Antibody side chains at a helical site on a DUF1993 protein

A helical surface that mixes acidic, basic and nonpolar side chains poses a chemical problem: a binder must fit its shape while compensating the polar groups from which it strips water. The target here, a DUF1993 domain-containing protein from Erythrobacteraceae, presents such a surface, bordered by loops.

Target sequence: MSYSTAAIATFNNVLGTLDHLAAKAEAAGLPDNLLADAKLADDMFPLETQFRIAINQAYMGLGRVWGMDIPLDEAAYATFAEVRERLAAARDRITEAEEREAAPSDAEIDMTLPNGMRFVMQAHEYLRDWTMPNVYFHASTAYGLLRREGLALGKVDFMGFLLRYAKPPAA

The binder is an antibody Fv, made of the variable domains of a heavy chain (HC) and a light chain (LC).

Starting design: VH: QVQLVETGGGLVQPGGSLRLSCEASEISLRHYPLTWVRQAPGKGLEWVSLIDDRGDEYLSDSLKGRFTVSRDNSKNTMNLEMNSLRAGDTAVYYCARGGTEDFFYMAVWGQGTTVTVSS VL: AIQLTQSPSSLSASVGDRVTITCQATHDIYNVLNWYQQKPGKAPKLLIYDATNLHTGVPSRFSGSGFGTTFTFTISSLQPEDIATYFCHQALWLTLIFGPGTKVEIK

A model of the two together, with the target as the first chain:
Amino acid sequence: MSYSTAAIATFNNVLGTLDHLAAKAEAAGLPDNLLADAKLADDMFPLETQFRIAINQAYMGLGRVWGMDIPLDEAAYATFAEVRERLAAARDRITEAEEREAAPSDAEIDMTLPNGMRFVMQAHEYLRDWTMPNVYFHASTAYGLLRREGLALGKVDFMGFLLRYAKPPAA
Amino acid sequence: QVQLVETGGGLVQPGGSLRLSCEASEISLRHYPLTWVRQAPGKGLEWVSLIDDRGDEYLSDSLKGRFTVSRDNSKNTMNLEMNSLRAGDTAVYYCARGGTEDFFYMAVWGQGTTVTVSS
Amino acid sequence: AIQLTQSPSSLSASVGDRVTITCQATHDIYNVLNWYQQKPGKAPKLLIYDATNLHTGVPSRFSGSGFGTTFTFTISSLQPEDIATYFCHQALWLTLIFGPGTKVEIK
Repeated sequence: MSYSTAAIATFNNVLGTLDHLAAKAEAAGLPDNLLADAKLADDMFPLETQFRIAINQAYMGLGRVWGMDIPLDEAAYATFAEVRERLAAARDRITEAEEREAAPSDAEIDMTLPNGMRFVMQAHEYLRDWTMPNVYFHASTAYGLLRREGLALGKVDFMGFLLRYAKPPAA
Repeated sequence: QVQLVETGGGLVQPGGSLRLSCEASEISLRHYPLTWVRQAPGKGLEWVSLIDDRGDEYLSDSLKGRFTVSRDNSKNTMNLEMNSLRAGDTAVYYCARGGTEDFFYMAVWGQGTTVTVSS
Repeated sequence: AIQLTQSPSSLSASVGDRVTITCQATHDIYNVLNWYQQKPGKAPKLLIYDATNLHTGVPSRFSGSGFGTTFTFTISSLQPEDIATYFCHQALWLTLIFGPGTKVEIK
């Protein structure tokens, strides 16, 4: 399995999880204002930003490794229905990336953060060491916020992509 | 407002074959698991098959080798190929779509198509 | 192989009564248990997924509870339009299994 194929699978898994979390929140009638108001701490991003950064990390990966020029989502998400729409749009862009050639695994990624810190990495290191930790961090934070707000969530809700592999107990 | 429509049912002799289709309108099948469920006259619901968002196919153990499931996202359809049909396959066949890509509850259902296997 | 049972197999109740249906699994399925309603001559309809979550548009008189092997479905105040057969469904494993159903009638 190539590094790029594994990354696509991981993007699909995490964005599918986020869609499931948003769907449960909407069905449970959680108020949409939680998207702006729910935070783990005063200096952490609110719930909508947790979803939006996970999406934007996928978009930046698609841009740097698959050459896709995708505008980042800069506006806050106002409703859980909107979160689901934005996740569906991201999933469609990931499907598009499957038809493209990814950069060689050792292609150079030169990334400068807004604070001026600069990282020079190979493409496979960028996805493994920057992109995926960020996506999982924000997805896990969204999970924790929703669970704290009373949504009935367990580990299966975070790892729904394992259900396709599940087998009955051995006889 | 019908979102899923099954077609292809009818009367067939034992040993025969049928192809059922499920076509979606106003909703997308893309990124969702798709399921066939059947109900024999006067009986409960029985799972037939599932095809996930990635195209991996799963069939009930008793139907493996006789039935095949497929999807065509560009046509917004799912199909069930049924071979070597028997009287026990007589049922209403429903298609269904999940509510999210990885969980297999059936959020949207068609109205069903009737298959009758009789001499 | 996993099996689901439901009790009772049928019941009759009056409008306004509280109705309770139990689903039992032979193996731990965590909370991955769903409930469907099928009215006479109609396709099934999802009511509850993951044991407790009401599907969009489902009236609040319907509820579910349980975890592991024992699950309960409740109609808090039975209405005439609730005449149907109710099925539990485990979706943890890809041997997706329905319970045998519980037929609910009005006296």

Residues are numbered sequentially along each chain, not by an antibody convention. Every structure and outcome here is computed, with each verdict resting on the score of a predicted interface and not on an experiment. Each step makes one or more replacements in the reference, meaning the best design so far, and is compared with it. The starting design is the first reference, and it cannot be placed on the target with confidence.

1. What happens when HC R54T puts a small, neutral side chain into CDR-H2? Result: The replacement is computed to be unfavorable. Threonine gives up the reach and positive charge of arginine, but neither design has a reliable placement, so no particular lost contact can be blamed.

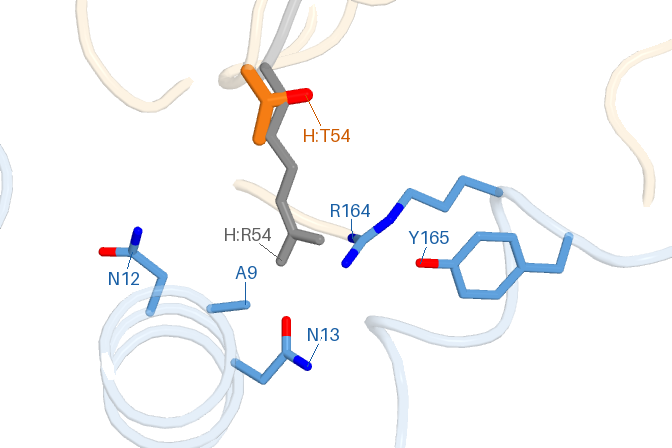
HC R54T is shown with target Asn13, Arg164 and Tyr165, with the old side chain gray, the new one orange and target residues blue. Here and below, any dashes link polar atoms that lie close in one sampled model; the description keeps to bonds found in a majority of the models.

2. How does the design fare with HC R54W + Y58W, two tryptophans in CDR-H2? Result: It is inferior by the score. The pair adds broad aromatic surfaces and removes a charge and a hydroxyl. The binding mode remains uncertain, and the two effects cannot be separated.

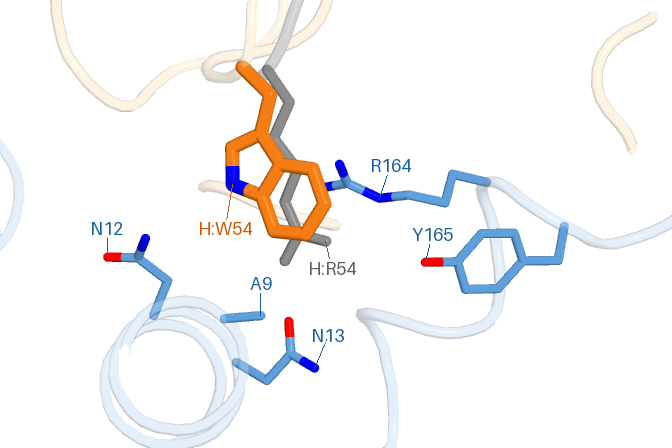
HC R54W is shown with target Asn13, Arg164 and Tyr165.

3. What does LC L92V do in CDR-L3? Result: This variant is inferior to the reference by the score. Valine is still nonpolar, but it is shorter and branches closer to the backbone. There are no trustworthy contacts to show why that matters.

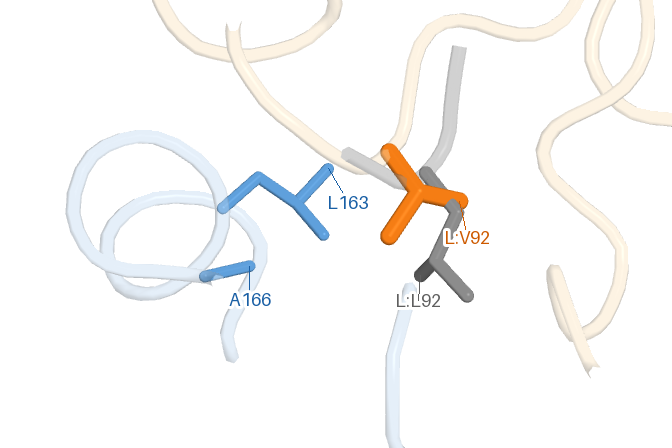
LC L92V appears with target Leu163 and Ala166.

4. What follows from LC V32R in CDR-L1? Result: The change is computed to be unfavorable. A long, charged side chain takes the place of a compact hydrophobic one and may be harder to accommodate, though the complex is too uncertain to confirm this.

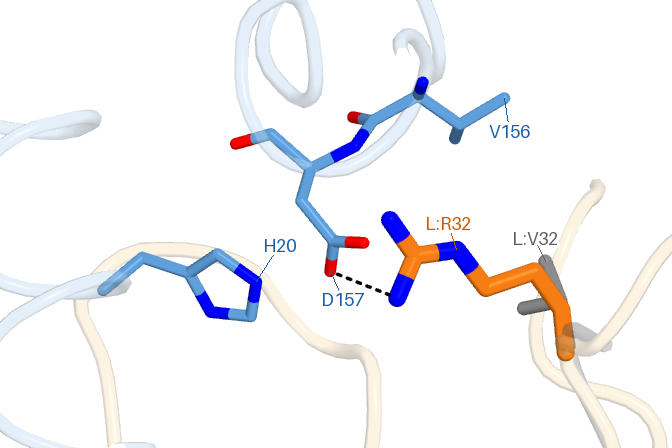
LC V32R is drawn with target His20, Val156 and Asp157.

5. How does HC Y58K + T100P, spanning CDR-H2 and CDR-H3, compare with the reference? Result: By the score, it is inferior. Lysine trades an aromatic ring for a flexible cation, while proline removes a hydroxyl and restricts the backbone. With no dependable pose before or after, either could be responsible.

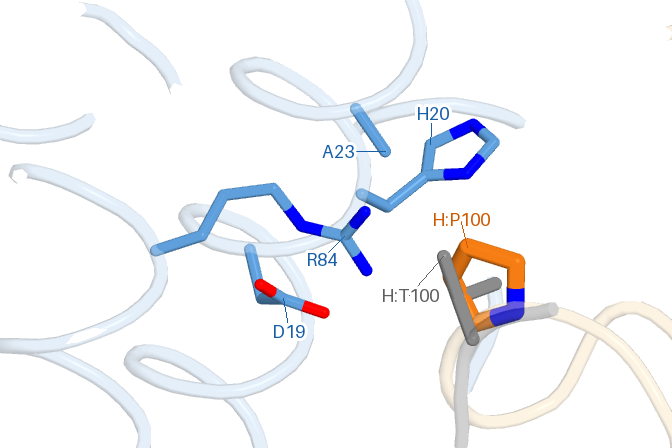
HC T100P is shown with target Asp19, His20, Ala23 and Arg84.

6. What is the effect of HC E101Y + F103L within CDR-H3? Result: The pair is computed to be unfavorable. One position exchanges an acid for a bulky ring, and the other exchanges a ring for a smaller aliphatic group. The antibody's position remains unresolved, so contacts offer no explanation.

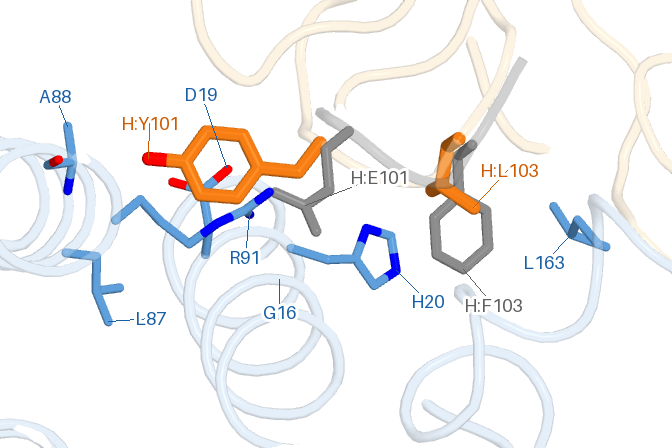
HC E101Y + F103L appears with target Gly16, Asp19, His20, Arg91 and Leu163.

7. How does HC T100Y fare in the same loop? Result: It is inferior by the score. Tyrosine keeps a hydroxyl but carries it much farther out, on a rigid ring. A preference for threonine's size and shape is plausible, although no reliable pose supports that inference.

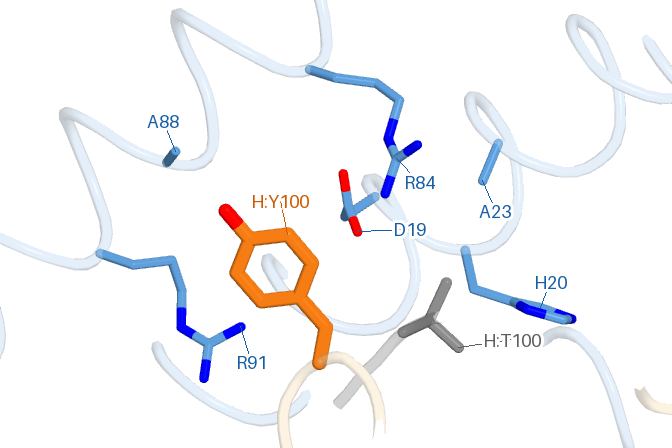
HC T100Y is drawn with target Asp19, His20, Arg84 and Arg91.

8. What comes of HC H31E + T100N, in CDR-H1 and CDR-H3? Result: The combination is computed to be unfavorable. It adds a negative charge and swaps a hydroxyl for an amide, with no credible contacts to distinguish their effects. The starting design remains the reference.

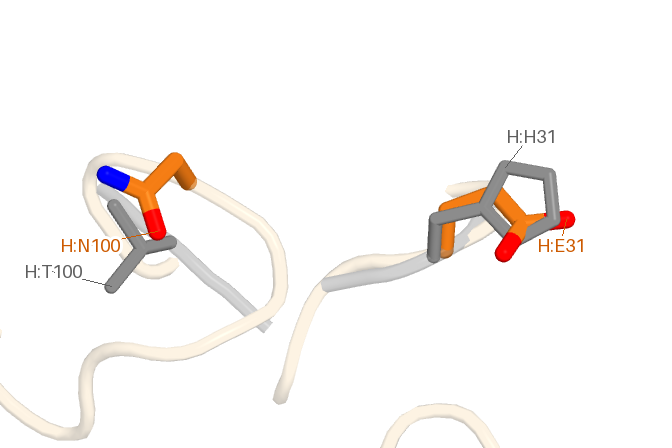
HC H31E + T100N is shown with the old binder laid onto the new pose and no target residue near enough to draw.

9. What happens with LC Y49K, in the framework just before CDR-L2? Result: The variant is inferior by the score. Lysine offers a positive charge in place of a flat packing surface, but the placement is again too doubtful to supply a structural reason.

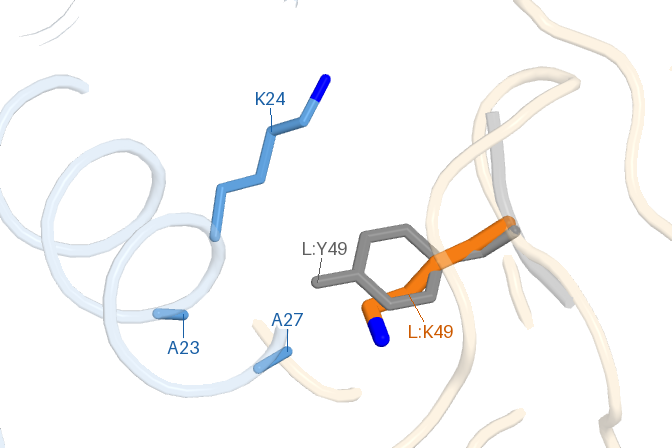
LC Y49K appears with target Ala23, Lys24 and Ala27.

10. What does HC E101P do in CDR-H3? Result: It is computed to be strongly favorable, and this design becomes the reference. The glutamate version has no reliable placement, whereas HC Pro101 rests against target Gly16, Asp19 and Arg91. A compact, uncharged residue probably suits the helix surface at Gly16 and avoids repulsion from Asp19. Proline may also steady the loop, though this step cannot separate those effects.

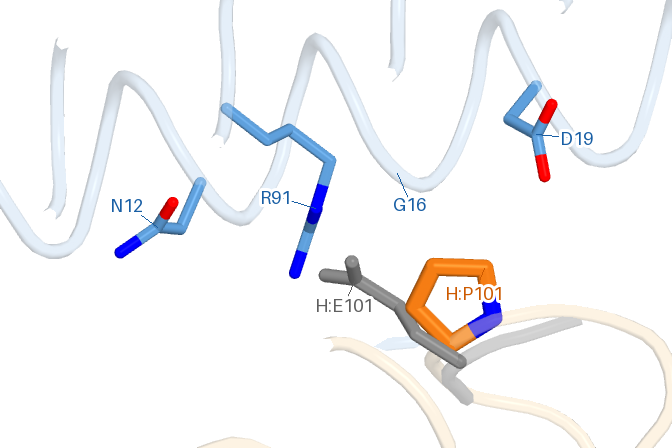
HC E101P is shown with target Asn12, Gly16, Asp19 and Arg91.

11. How does HC F103L + LC T95A, altering both CDR3 loops, compare? Result: It is far inferior by the score. HC Phe103 lies against target His20, Val156, Asp157, Gly160 and Leu163, while leucine keeps only His20. LC Thr95 merely grazes target Pro168, and alanine makes no consistent contact. The lost ring, which spans separate helical segments, is the likelier cause, but the paired replacements leave that unproven.

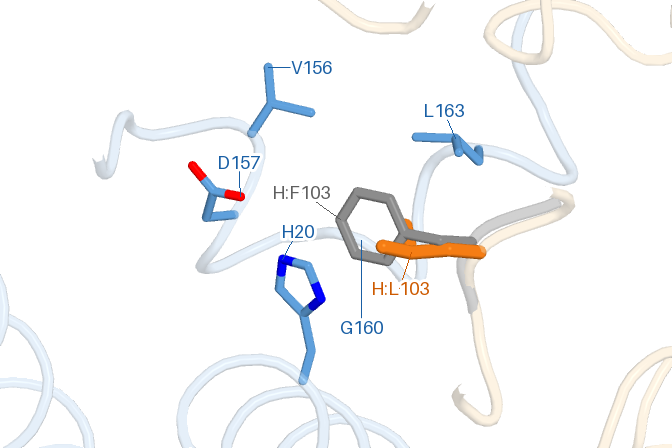
HC F103L is drawn with target His20, Val156, Asp157, Gly160 and Leu163.

12. What is the effect of LC N53T in CDR-L2? Result: The variant is superior by the score, and the replacement joins HC E101P in the reference. LC Asn53 only brushes target Lys24, and threonine brushes both Lys24 and Ala27. Elsewhere, HC Arg54 gains a hydrogen bond to target Tyr165. Threonine's methyl group may suit this edge of the site, but such light local contacts explain the gain only in part.

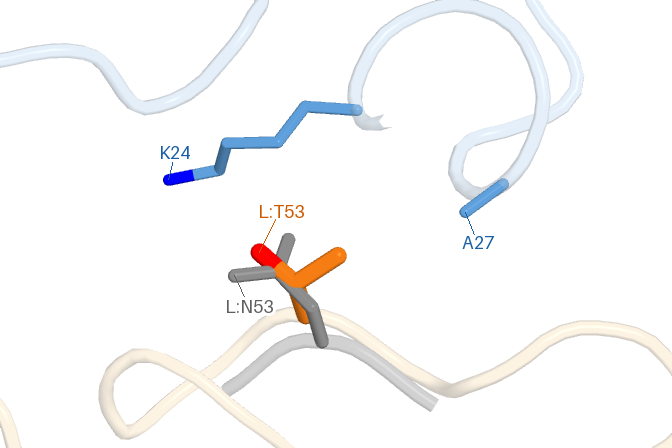
LC N53T appears with target Lys24 and Ala27.

13. What follows from HC G99R + F103Y in CDR-H3? Result: The pair is computed to be unfavorable and is not kept. HC Arg99 retains glycine's backbone hydrogen bond to target Arg84 and adds a salt bridge to target Glu26, but brings its positive charge close to Arg84. HC Tyr103 keeps most of phenylalanine's packing, apart from target Val156, and hydrogen bonds to the backbone of Val156, Asp157 and Gly160. Repulsion or the cost of burying a hydroxyl may outweigh the added bonds.

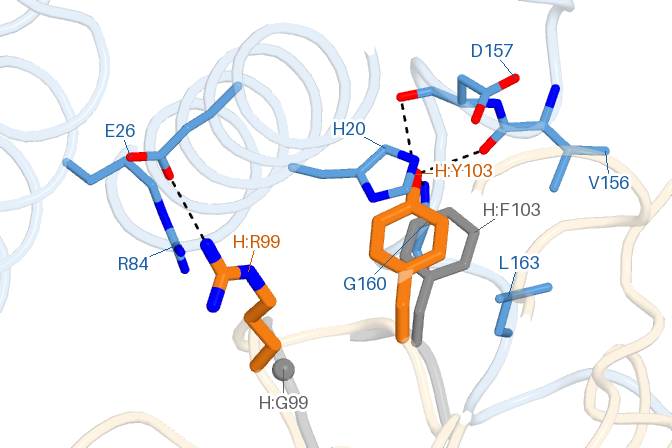
HC G99R + F103Y is shown with target His20, Glu26, Arg84, Val156, Asp157 and Gly160.

14. What happens when HC D53N removes a charge from CDR-H2? Result: The design is about level by the score, so the reference keeps aspartate. Its salt bridge with target Arg164 gives way to glancing contacts between asparagine and target Arg91 and Arg164. That bridge seems dispensable, perhaps because other binder acids lie near the same arginine.

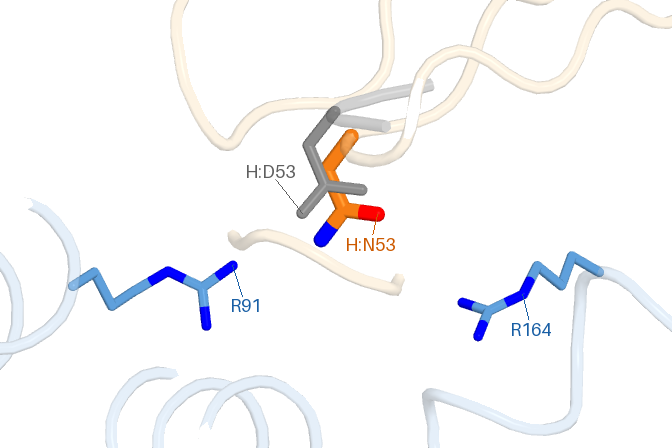
HC D53N is drawn with target Arg91 and Arg164.

15. How does HC P101T fare in CDR-H3? Result: It is computed to be roughly neutral, and proline stays. In the reference, HC Pro101 contacts target Asp19 and Arg91. Threonine loses the former contact but both packs against Arg91 and hydrogen bonds to it. This suggests that small size and lack of charge matter more here than proline's rigidity.

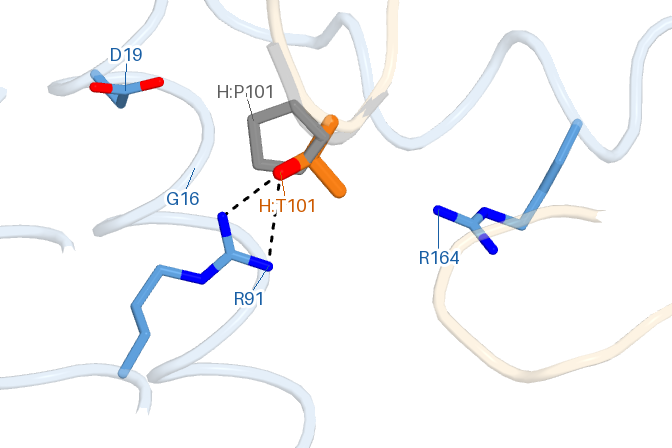
HC P101T appears with target Gly16, Asp19, Arg91 and Arg164.

16. What comes of HC F104Y + LC N31Y, in CDR-H3 and CDR-L1? Result: Together they are computed to be favorable, and both enter the reference. HC Phe104 packs against target Leu163 and Arg164, while tyrosine keeps the Leu163 contact and hydrogen bonds to the Arg164 backbone. LC Asn31 only skims target Lys24, Val156 and Asp157. Its successor, LC Tyr31, lies against target Gly154 and Asp157, hydrogen bonding to both backbones and to the Asp157 side chain. Elsewhere, HC Thr100 gains a hydrogen bond to target His20, and LC Leu94 loses its packing against target Arg164. The tyrosines plausibly reach polar groups that the old side chains could not satisfy, but neither can be credited alone.

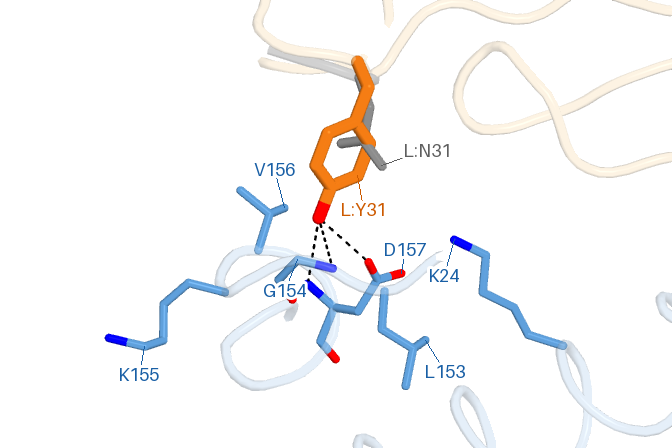
LC N31Y is shown with target Lys24, Gly154, Val156 and Asp157.

17. What does LC W93A do in CDR-L3? Result: It is computed to be strongly unfavorable, and tryptophan stays. LC Trp93 covers target Ala166, Lys167, Pro168 and Pro169, whereas alanine reaches only Ala166. Target Arg164 also loses its salt bridges with HC Asp52 and Asp53 and its packing with HC Arg54. Aromatic rings pair well with prolines, and this one appears to help hold the neighboring HC contacts in place too.

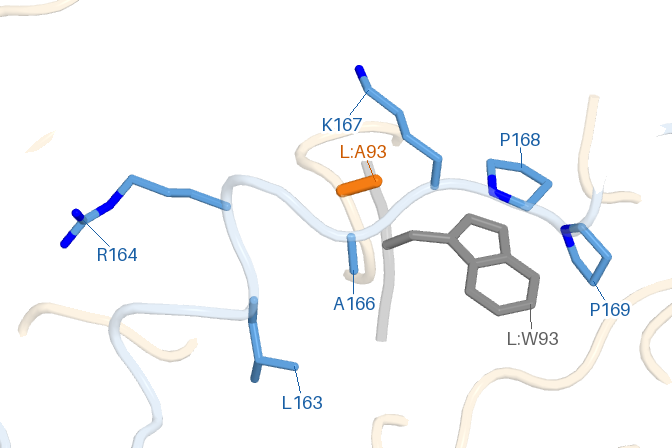
LC W93A is drawn with target Arg164, Ala166, Lys167, Pro168 and Pro169.

The best design overall is the reference from step 16, which carries HC E101P + F104Y and LC N31Y + N53T. It is far superior to the start by the score, and its interface is predicted with confidence.

Final design: VH: QVQLVETGGGLVQPGGSLRLSCEASEISLRHYPLTWVRQAPGKGLEWVSLIDDRGDEYLSDSLKGRFTVSRDNSKNTMNLEMNSLRAGDTAVYYCARGGTPDFYYMAVWGQGTTVTVSS VL: AIQLTQSPSSLSASVGDRVTITCQATHDIYYVLNWYQQKPGKAPKLLIYDATTLHTGVPSRFSGSGFGTTFTFTISSLQPEDIATYFCHQALWLTLIFGPGTKVEIK

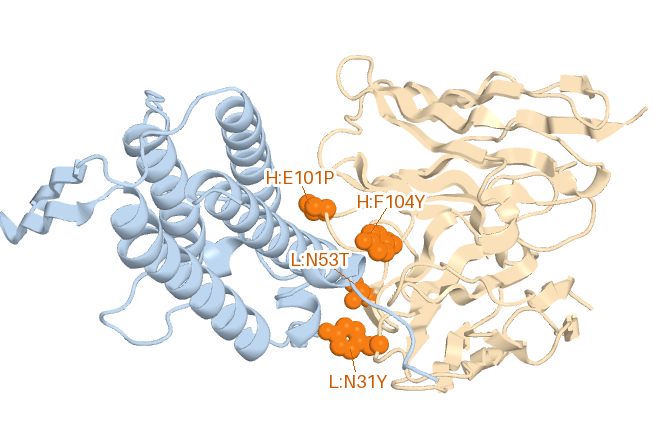
The whole final complex is shown with the target pale blue, the binder pale orange and the side chains that differ from the start as orange spheres.

Against this target, the predictions favor a CDR-H3 that combines compact residues with aromatic ones. HC position 101 suits a small, uncharged side chain, proline or threonine, beside target Arg91. HC Gly99 offers its backbone to target Arg84, HC Thr100 meets target His20, and HC Phe103 links His20 to the helix bearing Val156 and Leu163.

Around that center, they favor tryptophan at LC 93 against the target's proline-containing loop, tyrosines at HC 104 and LC 31, taken together, for hydrogen bonds to the target backbone, and threonine at LC 53 beside target Lys24. Acidic residues answer the target's positive charges: HC Asp52, Asp53 and Asp102 surround Arg164, although HC 53 tolerates asparagine, and LC Asp50 pairs with Lys24.

The clearest things to avoid for predicted binding are glutamate at HC 101 and truncation of LC Trp93. Variants that replace HC Arg54, Thr100 or Phe103 also fare worse, though often alongside a second replacement. Added polar bonds are no guarantee of a gain, particularly when they come with a positive charge next to target Arg84.